# Reading a minibinder interface, variant by variant

The target was a winged helix-turn-helix transcriptional regulator from Bacillota, or possibly one domain of it.

Target sequence: MQCKVINSLYHTINSIKLRQKEPKILQGITTLNQSDIEFIDVLNLNPHQNATALAKLLNISRGAVSQSLGRLEKLGIIERVPVKGNLKEKIIQLTDLGKEIKKEKDLQHQQANQQMCSFLRGLKTNQLEAIMMFLDKVHTLDISRFDCLEHHCAIEEKGEQHA

Starting minibinder: SEIERLEAILEAINDAIDQLQDILDEIDGIEKRIKAAYKNGTDGSTKAEHKAFVDFYKKEYDHYDNQKESLKERRSEVREELRRLQ

Predicted starting complex, target first:
């Protein structure tokens, strides 16, 4: 059982790392990378911002903002709208397609969150406490040492330097 | 323009295919380490537990490989439309 738990932790970490690299395909549009999704989230929460303000909100250079906005504009996800009374300044906003993408992403997150909440709600208090004890212990470990399955539960080996 | 839009879509597809290939290569590496650790007896897995972990990564591989193949089909469609407009 102990080796199964440790191996399951290793596989969970690997699955999360792979998920972070996965391209996002939303609303029938070909692909969006993680930075594109971040732009959509920021624009949804902070409407009526110019490129300079978005660079501050995202904590990236203005050049990186300009490159991402150019791509998203060509994909039809964002648009640039002139500010009334100032034809040189433009605000960035989501198009109808961009809003549909945001809604689909939010629905996917909501569905995943509801599945996890339903699972946890079915557990007893002592089961939840045991899970929290394990997670607390994992948080204090140098987890980089578990990137390889060569680590094993040695029960009876004493004096082994590499066991 | 429509050409510029299709070129942006094509670039996004190519980037996603590269990302998926990196994921597939990483899964291959993980499977090799799992099999080596089991064969050497260093991971403490039963035969059934080892099979379950290998099967898990085979399913993960198929998932990402299917996404990559779907994107290759979309890439061909976009390339054909670009040729038609040019």
């Amino acid at each position: 059982m102990q080796c199964k738990v440790i191996n399951s932790l290793y596989h969970t970490i690997n699955s999360i790392k792979l998920r972070q690299k996965e391209p996002k395909i939303l609303q029938g549009i070909t692909t969006l990378n993680q930075s594109d999704i971040e732009f959509i989230d920021v624009l949804n929460l902070n409407p009526h911002q110019n490129a300079t303000a978005l660079a501050k909100l995202l904590n990236i250079s203005r050049g990186a903002v300009s490159q991402s906005l150019g791509r998203l504009e060509k994909l039809g996800i964002i648009e640039r709208v002139p500010v009334k009374g100032n034809l040189k300044e433009k605000i960035i906003q989501l198009t109808d397609l961009g809003k549909e993408i945001k809604k689909e992403k939010d629905l996917q997150h909501q569905q995943a969150n509801q599945q996890m909440c339903s699972f946890l709600r079915g557990l007893k208090t002592n089961q939840l406490e045991a899970i929290m004890m394990f997670l607390d212990k994992v948080h204090t470990l140098d987890i980089s040492r578990f990137d390889c399955l060569e680590h094993h539960c040695a029960i009876e080996e004493k004096g082994e330097q590499h066991a | 323009s429509e050409i510029e839009r299709l070129e942006a879509i094509l670039e996004a597809i190519n980037d996603a295919i590269d990302q998926l290939q990196d994921i597939l290569d990483e899964i291959d590496g993980i499977e090799k380490r799992i099999k080596a650790a089991y064969k050497n007896g260093t991971d403490g897995s039963t035969k059934a537990e080892h099979k379950a972990f290998v099967d898990f990564y085979k399913k993960e591989y198929d998932h990402y490989d299917n996404q990559k193949e779907s994107l290759k089909e979309r890439r061909s469609e976009v390339r054909e439309e670009l040729r038609r407009l040019q």

Nothing here was measured at the bench: all structures and all effects on binding are a model's predictions.

## Helix contacts with target Leu18, Pro23 and Lys4

We began with E4D/L20K/I23Y. In the binder's first helix, Glu4 had no lasting contact, Leu20 rested on target Pro23, and Ile23 lay against target Leu18 and Lys21. This variant ranked far below the starting design. It could not be docked reliably, so we had no new contacts to read. A charge and a bulky ring may have disrupted a hydrophobic patch, though the mutations could not be separated.

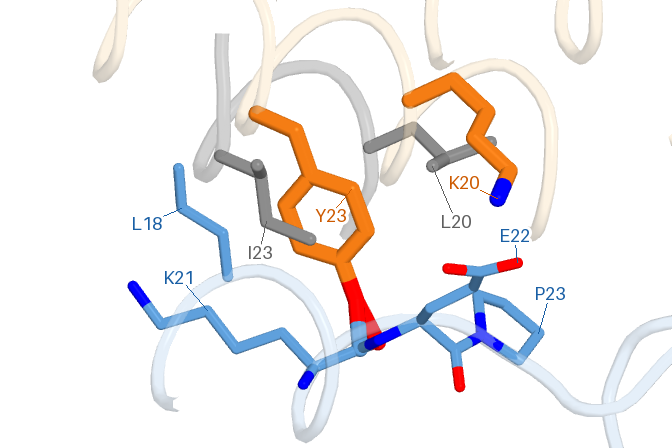
Binder mutations I23Y and L20K beside target Leu18, Lys21, Glu22 and Pro23, with old side chains gray, new ones orange and target residues blue. Each close-up shows one of several predicted models, with close polar atoms joined by dashes; the description keeps to bonds found in a majority of the models.

Next came I27M, at a first-helix isoleucine that also touched target Leu18. It was predicted to weaken binding. Methionine kept that contact, and binder His63 even gained a hydrogen bond to target Glu22. The contacts did not explain the loss; perhaps a flexible chain fitted less snugly than a branched one.

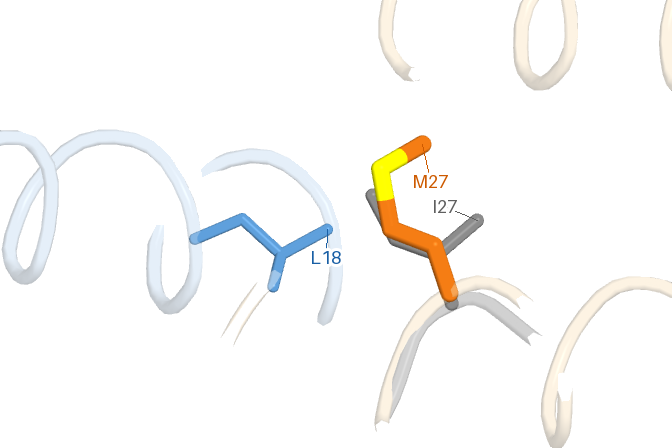
I27M next to target Leu18.

E49W/Y57H took us to the second helix, where Glu49 leaned on target Lys4 and Tyr57 hydrogen-bonded to target His11 and Asn14. The pair ranked lower, and its placement was uncertain. Tryptophan removed a negative charge beside a lysine, while histidine may have been too short for tyrosine's bonds. Either could have mattered.

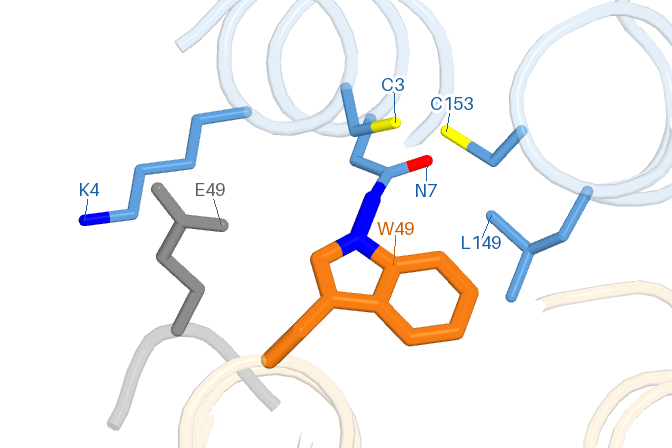
E49W among target Cys3, Lys4, Asn7, Leu149 and Cys153.

## Around target Pro23 and Thr31

Binder Ala16, in the first helix, sat against target Pro23 and Thr31, while Gln67, in the second, hydrogen-bonded to target Glu22. Changing both, with A16I/Q67I, was predicted to be strongly deleterious. No dependable complex emerged. Isoleucine may have crowded the first site, and it could not supply a side-chain hydrogen bond at the second.

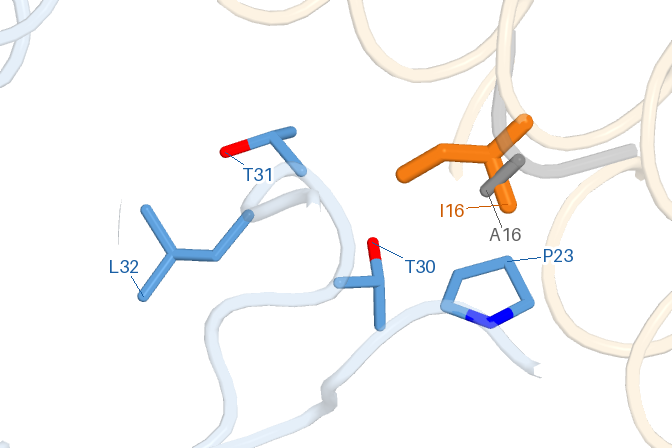
A16I facing target Pro23, Thr30, Thr31 and Leu32.

A16V/R74H put a smaller branched residue at that same site and replaced second-helix Arg74, then without a steady partner. It ranked worse than the incumbent, still our starting design. Again the binding geometry was unresolved. Crowding at position 16 would fit both results, although neither variant tested it alone.

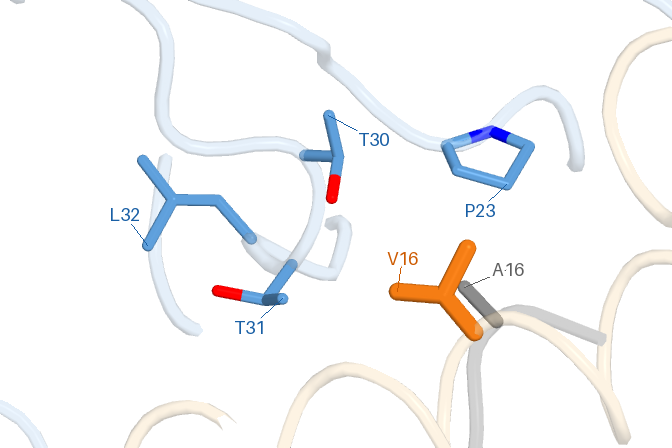
A16V facing target Pro23, Thr30, Thr31 and Leu32.

What about A16G/Q19D? This removed the alanine's methyl group and changed nearby Gln19, which grazed target Lys21, Pro23 and Asn33. The combination was predicted to strengthen binding and became the incumbent. Gly16 only brushed Pro23 and Thr31, and Asp19 only brushed Lys21 and Pro23. Glycine might have eased a tight fit, or aspartate might have suited the nearby lysine, though no salt bridge appeared.

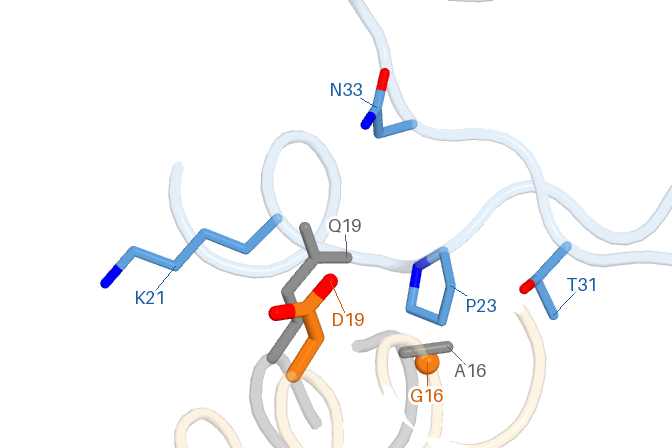
A16G and Q19D near target Lys21, Pro23, Thr31 and Asn33.

G16D/T42H then altered that glycine along with loop residue Thr42, which skimmed target Glu150 and His151. The ranking fell steeply, and the model could not settle on a bound arrangement. Every variant with something larger than alanine at position 16 had now fared badly, suggesting limited room, but each had carried a second mutation.

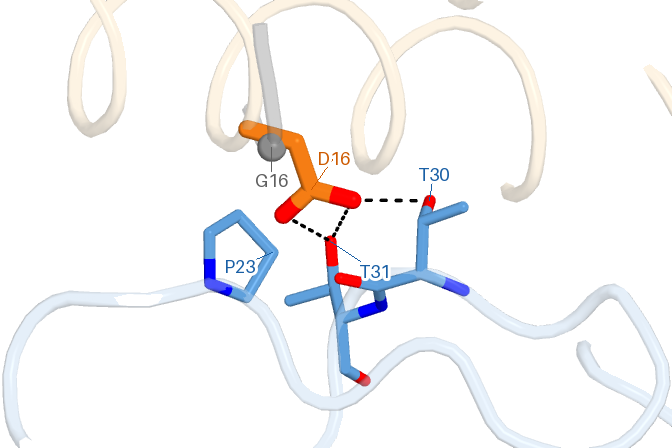
G16D beside target Pro23, Thr30 and Thr31.

## The edges of the first helix

R33E reversed the charge of a binder residue in faint contact with target Tyr10. It was predicted to be neutral, so the incumbent stayed. Glutamate found no regular partner, and this position probably contributed little either way.

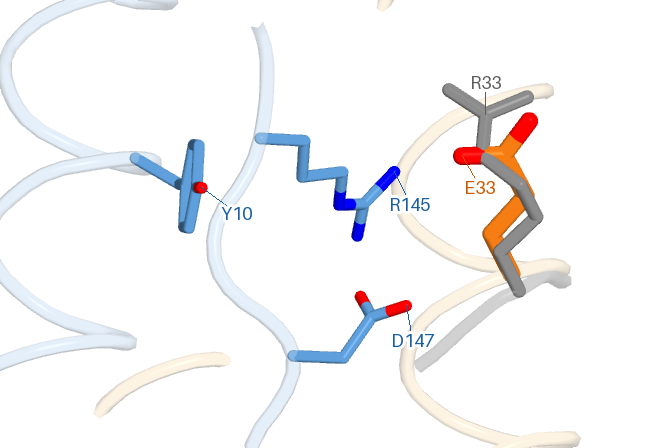
R33E with target Tyr10, Arg145 and Asp147.

I9V trimmed a binder isoleucine resting on target Leu75. The variant ranked about level with the incumbent and was not kept. Valine merely grazed target Thr30 and Leu75, and binder Ala8 lost its own contact with Leu75. Apparently this edge tolerated slightly looser packing.

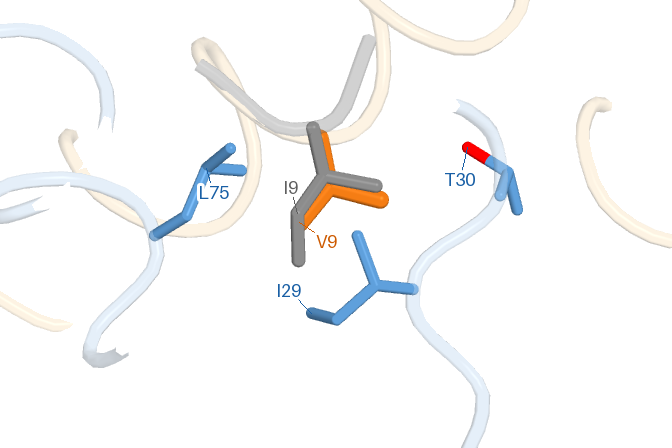
I9V near target Ile29, Thr30 and Leu75.

## The second helix and the connecting loop

Binder Tyr64 lay across target Leu18 and Glu22, and Y64F removed just its hydroxyl. This ranked higher, and we carried it forward. Phenylalanine kept both contacts and added target Arg19. Binder Tyr57 now nestled against target Asn14, and binder His63 touched Arg19 and hydrogen-bonded to Glu22, while binder Gln67 lost its bond to that glutamate. The hydroxyl may have been costly to bury, leaving the plain ring a better fit.

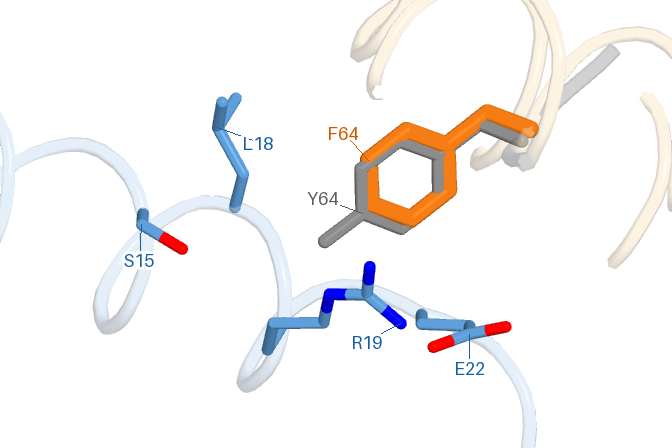
Y64F among target Ser15, Leu18, Arg19 and Glu22.

S45L/E49D/F56S changed loop residue Ser45, which hydrogen-bonded to target Asn7, plus Glu49 and Phe56, which touched target Lys4 and Ser15 respectively. Together they were predicted to be beneficial, giving us a new incumbent. Leu45 lay against Asn7, and Asp49 added a salt bridge to Lys4. Ser56 had no stable contact, and binder His63 let go of target Arg19, while binder Phe53 gained contact with target Ser8. The charge pairing and leucine packing were plausible contributors, but none of the three mutations was tested alone.

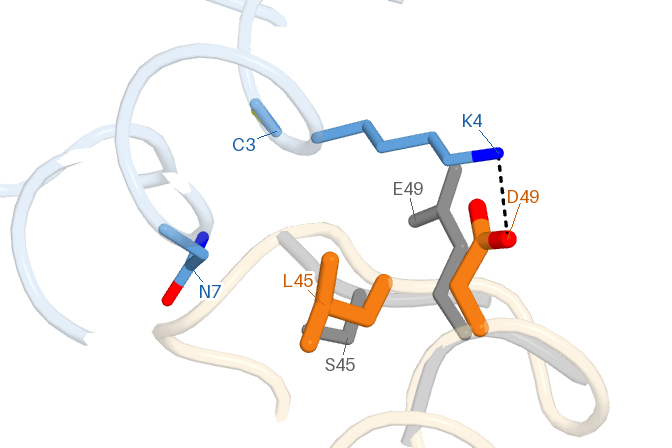
S45L and E49D beside target Cys3, Lys4 and Asn7.

L20I/D43G/F64M involved binder Leu20 on target Pro23, loop residue Asp43 with its backbone hydrogen bond to target Asn7, and Phe64 on target Leu18 and Glu22. It ranked below the incumbent. Ile20 and Gly43 preserved their predecessors' contacts, but Met64 lost Leu18, and binder Glu60 lost a hydrogen bond to target Ser15. Losing the ring was one likely cause; a more flexible loop was another possibility.

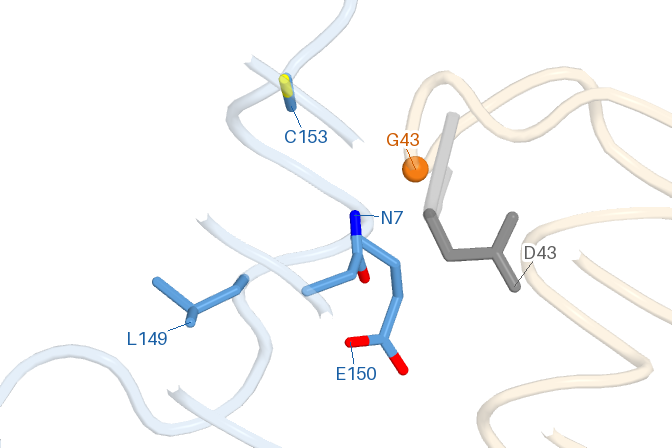
D43G near target Asn7, Leu149, Glu150 and Cys153.

## Around target Glu22 to Thr31, Lys74 and Leu75

In the incumbent, binder Ala8 touched target Lys74 and Leu75, Ile9 now leaned on target Thr30, and Asp43 still bonded to target Asn7. Replacing them through A8T/I9S/D43H was predicted to weaken binding. Thr8 held its contacts, but Ser9 and His43 made only glancing ones. The backbone hydrogen bond at position 43 disappeared, as did one from binder Ala12 to target Thr31. These losses may have outweighed new packing by binder Glu60 and Gln67 on target Ser15 and Ile25.

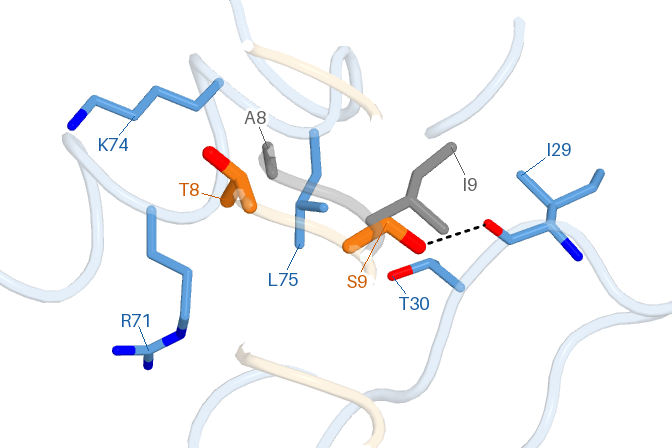
A8T and I9S with target Ile29, Thr30, Arg71, Lys74 and Leu75.

L20W tested the binder leucine on target Pro23 by itself. The variant ranked worse. Tryptophan reached both Pro23 and target Glu22, and binder Gly44 gained a backbone hydrogen bond with target Cys148. However, binder His63 lost its bond to Glu22, and binder Phe64 came off target Leu18. The large ring seemed to win contacts at its neighbors' expense.

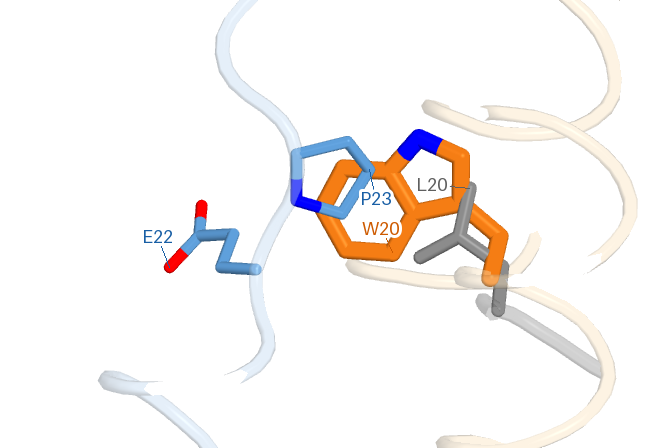
L20W against target Glu22 and Pro23.

R74E reversed the charge of binder Arg74, which by now hydrogen-bonded to the backbone of target Gly28. It was predicted to be beneficial and joined the incumbent. Glutamate also bonded to that backbone, binder Gln67 gained contact with target Ile25, and the bond from binder Ala12 to target Thr31 was lost. A carboxylate can accept a hydrogen bond from a backbone amide, which might have suited this loop better, but the contacts offered no clear explanation.

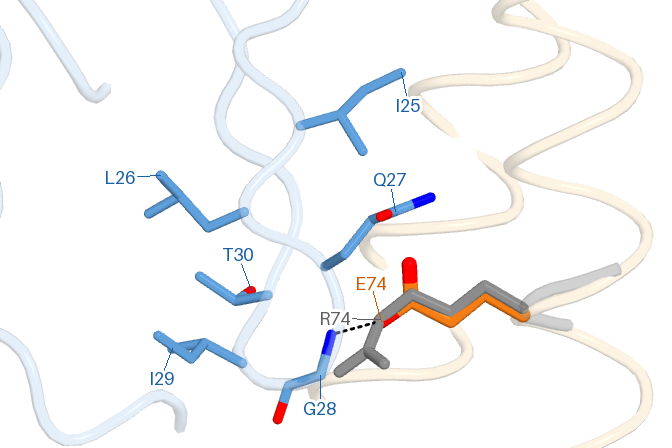
R74E alongside target Ile25, Leu26, Gln27, Gly28, Ile29 and Thr30.

A8Y placed an aromatic ring where binder Ala8 met target Lys74 and Leu75. It ranked much lower. Tyrosine kept both contacts and reached target Arg71, yet binder Glu74 lost its bond to target Gly28. The added bulk may have shifted this end of the binder, so touching more of the target did not help.

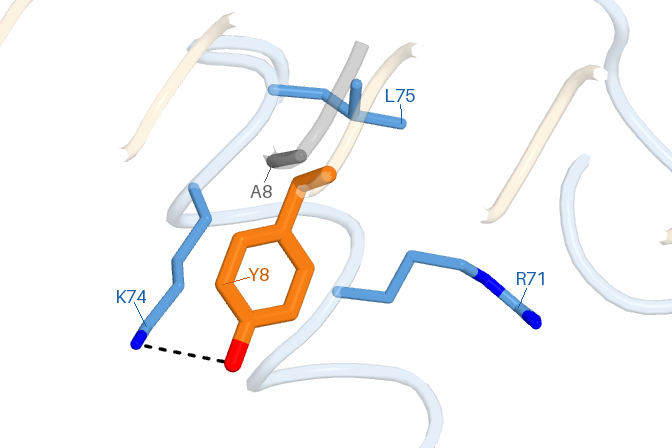
A8Y against target Arg71, Lys74 and Leu75.

## What this target wants

The best design carried A16G/Q19D/S45L/E49D/F56S/Y64F/R74E. It ranked far above the start, with a confidently predicted interface.

Its sequence: SEIERLEAILEAINDGIDDLQDILDEIDGIEKRIKAAYKNGTDGLTKADHKAFVDSYKKEYDHFDNQKESLKEERSEVREELRRLQ

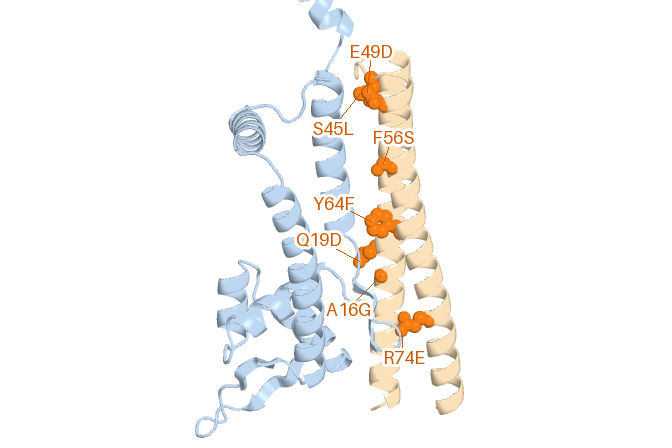
The whole final complex, with the target pale blue, the binder pale orange and side chains that differ from the start as orange spheres.

The predictions favored a hydrophobic center: binder Ile23, Ile27 and Phe64 around target Leu18, with binder Leu20 on target Pro23. Phenylalanine outranked tyrosine at position 64, isoleucine outranked methionine at 27, and leucine outranked tryptophan at 20. Binder Ile30, Ile34, Phe53 and Tyr57 extended the surface along the target helix bearing His11 and Asn14, with the tyrosine also supplying hydrogen bonds. Binder Leu45 covered target Asn7, and binder Leu71 met target Ile25 and Thr31. Several of these residues were never varied, so their support was structural only.

Around that center, the favored design matched polar partners. Binder Asp15, Glu26 and Asp49 formed salt bridges with target Arg71, Lys21 and Lys4, respectively. Hydrogen bonds joined binder Glu60 to target Ser15, binder His63 and Gln67 to target Glu22, binder Ser70 to target Gln27, and binder Glu74 to the backbone of target Gly28. The backbone of binder Asp43 bonded to target Asn7.

Finally, the predictions favored small residues at binder position 8 and, less certainly, at 16. They argued against bulky rings at 8 and 20, and against any new contact that came at the cost of packing on target Leu18.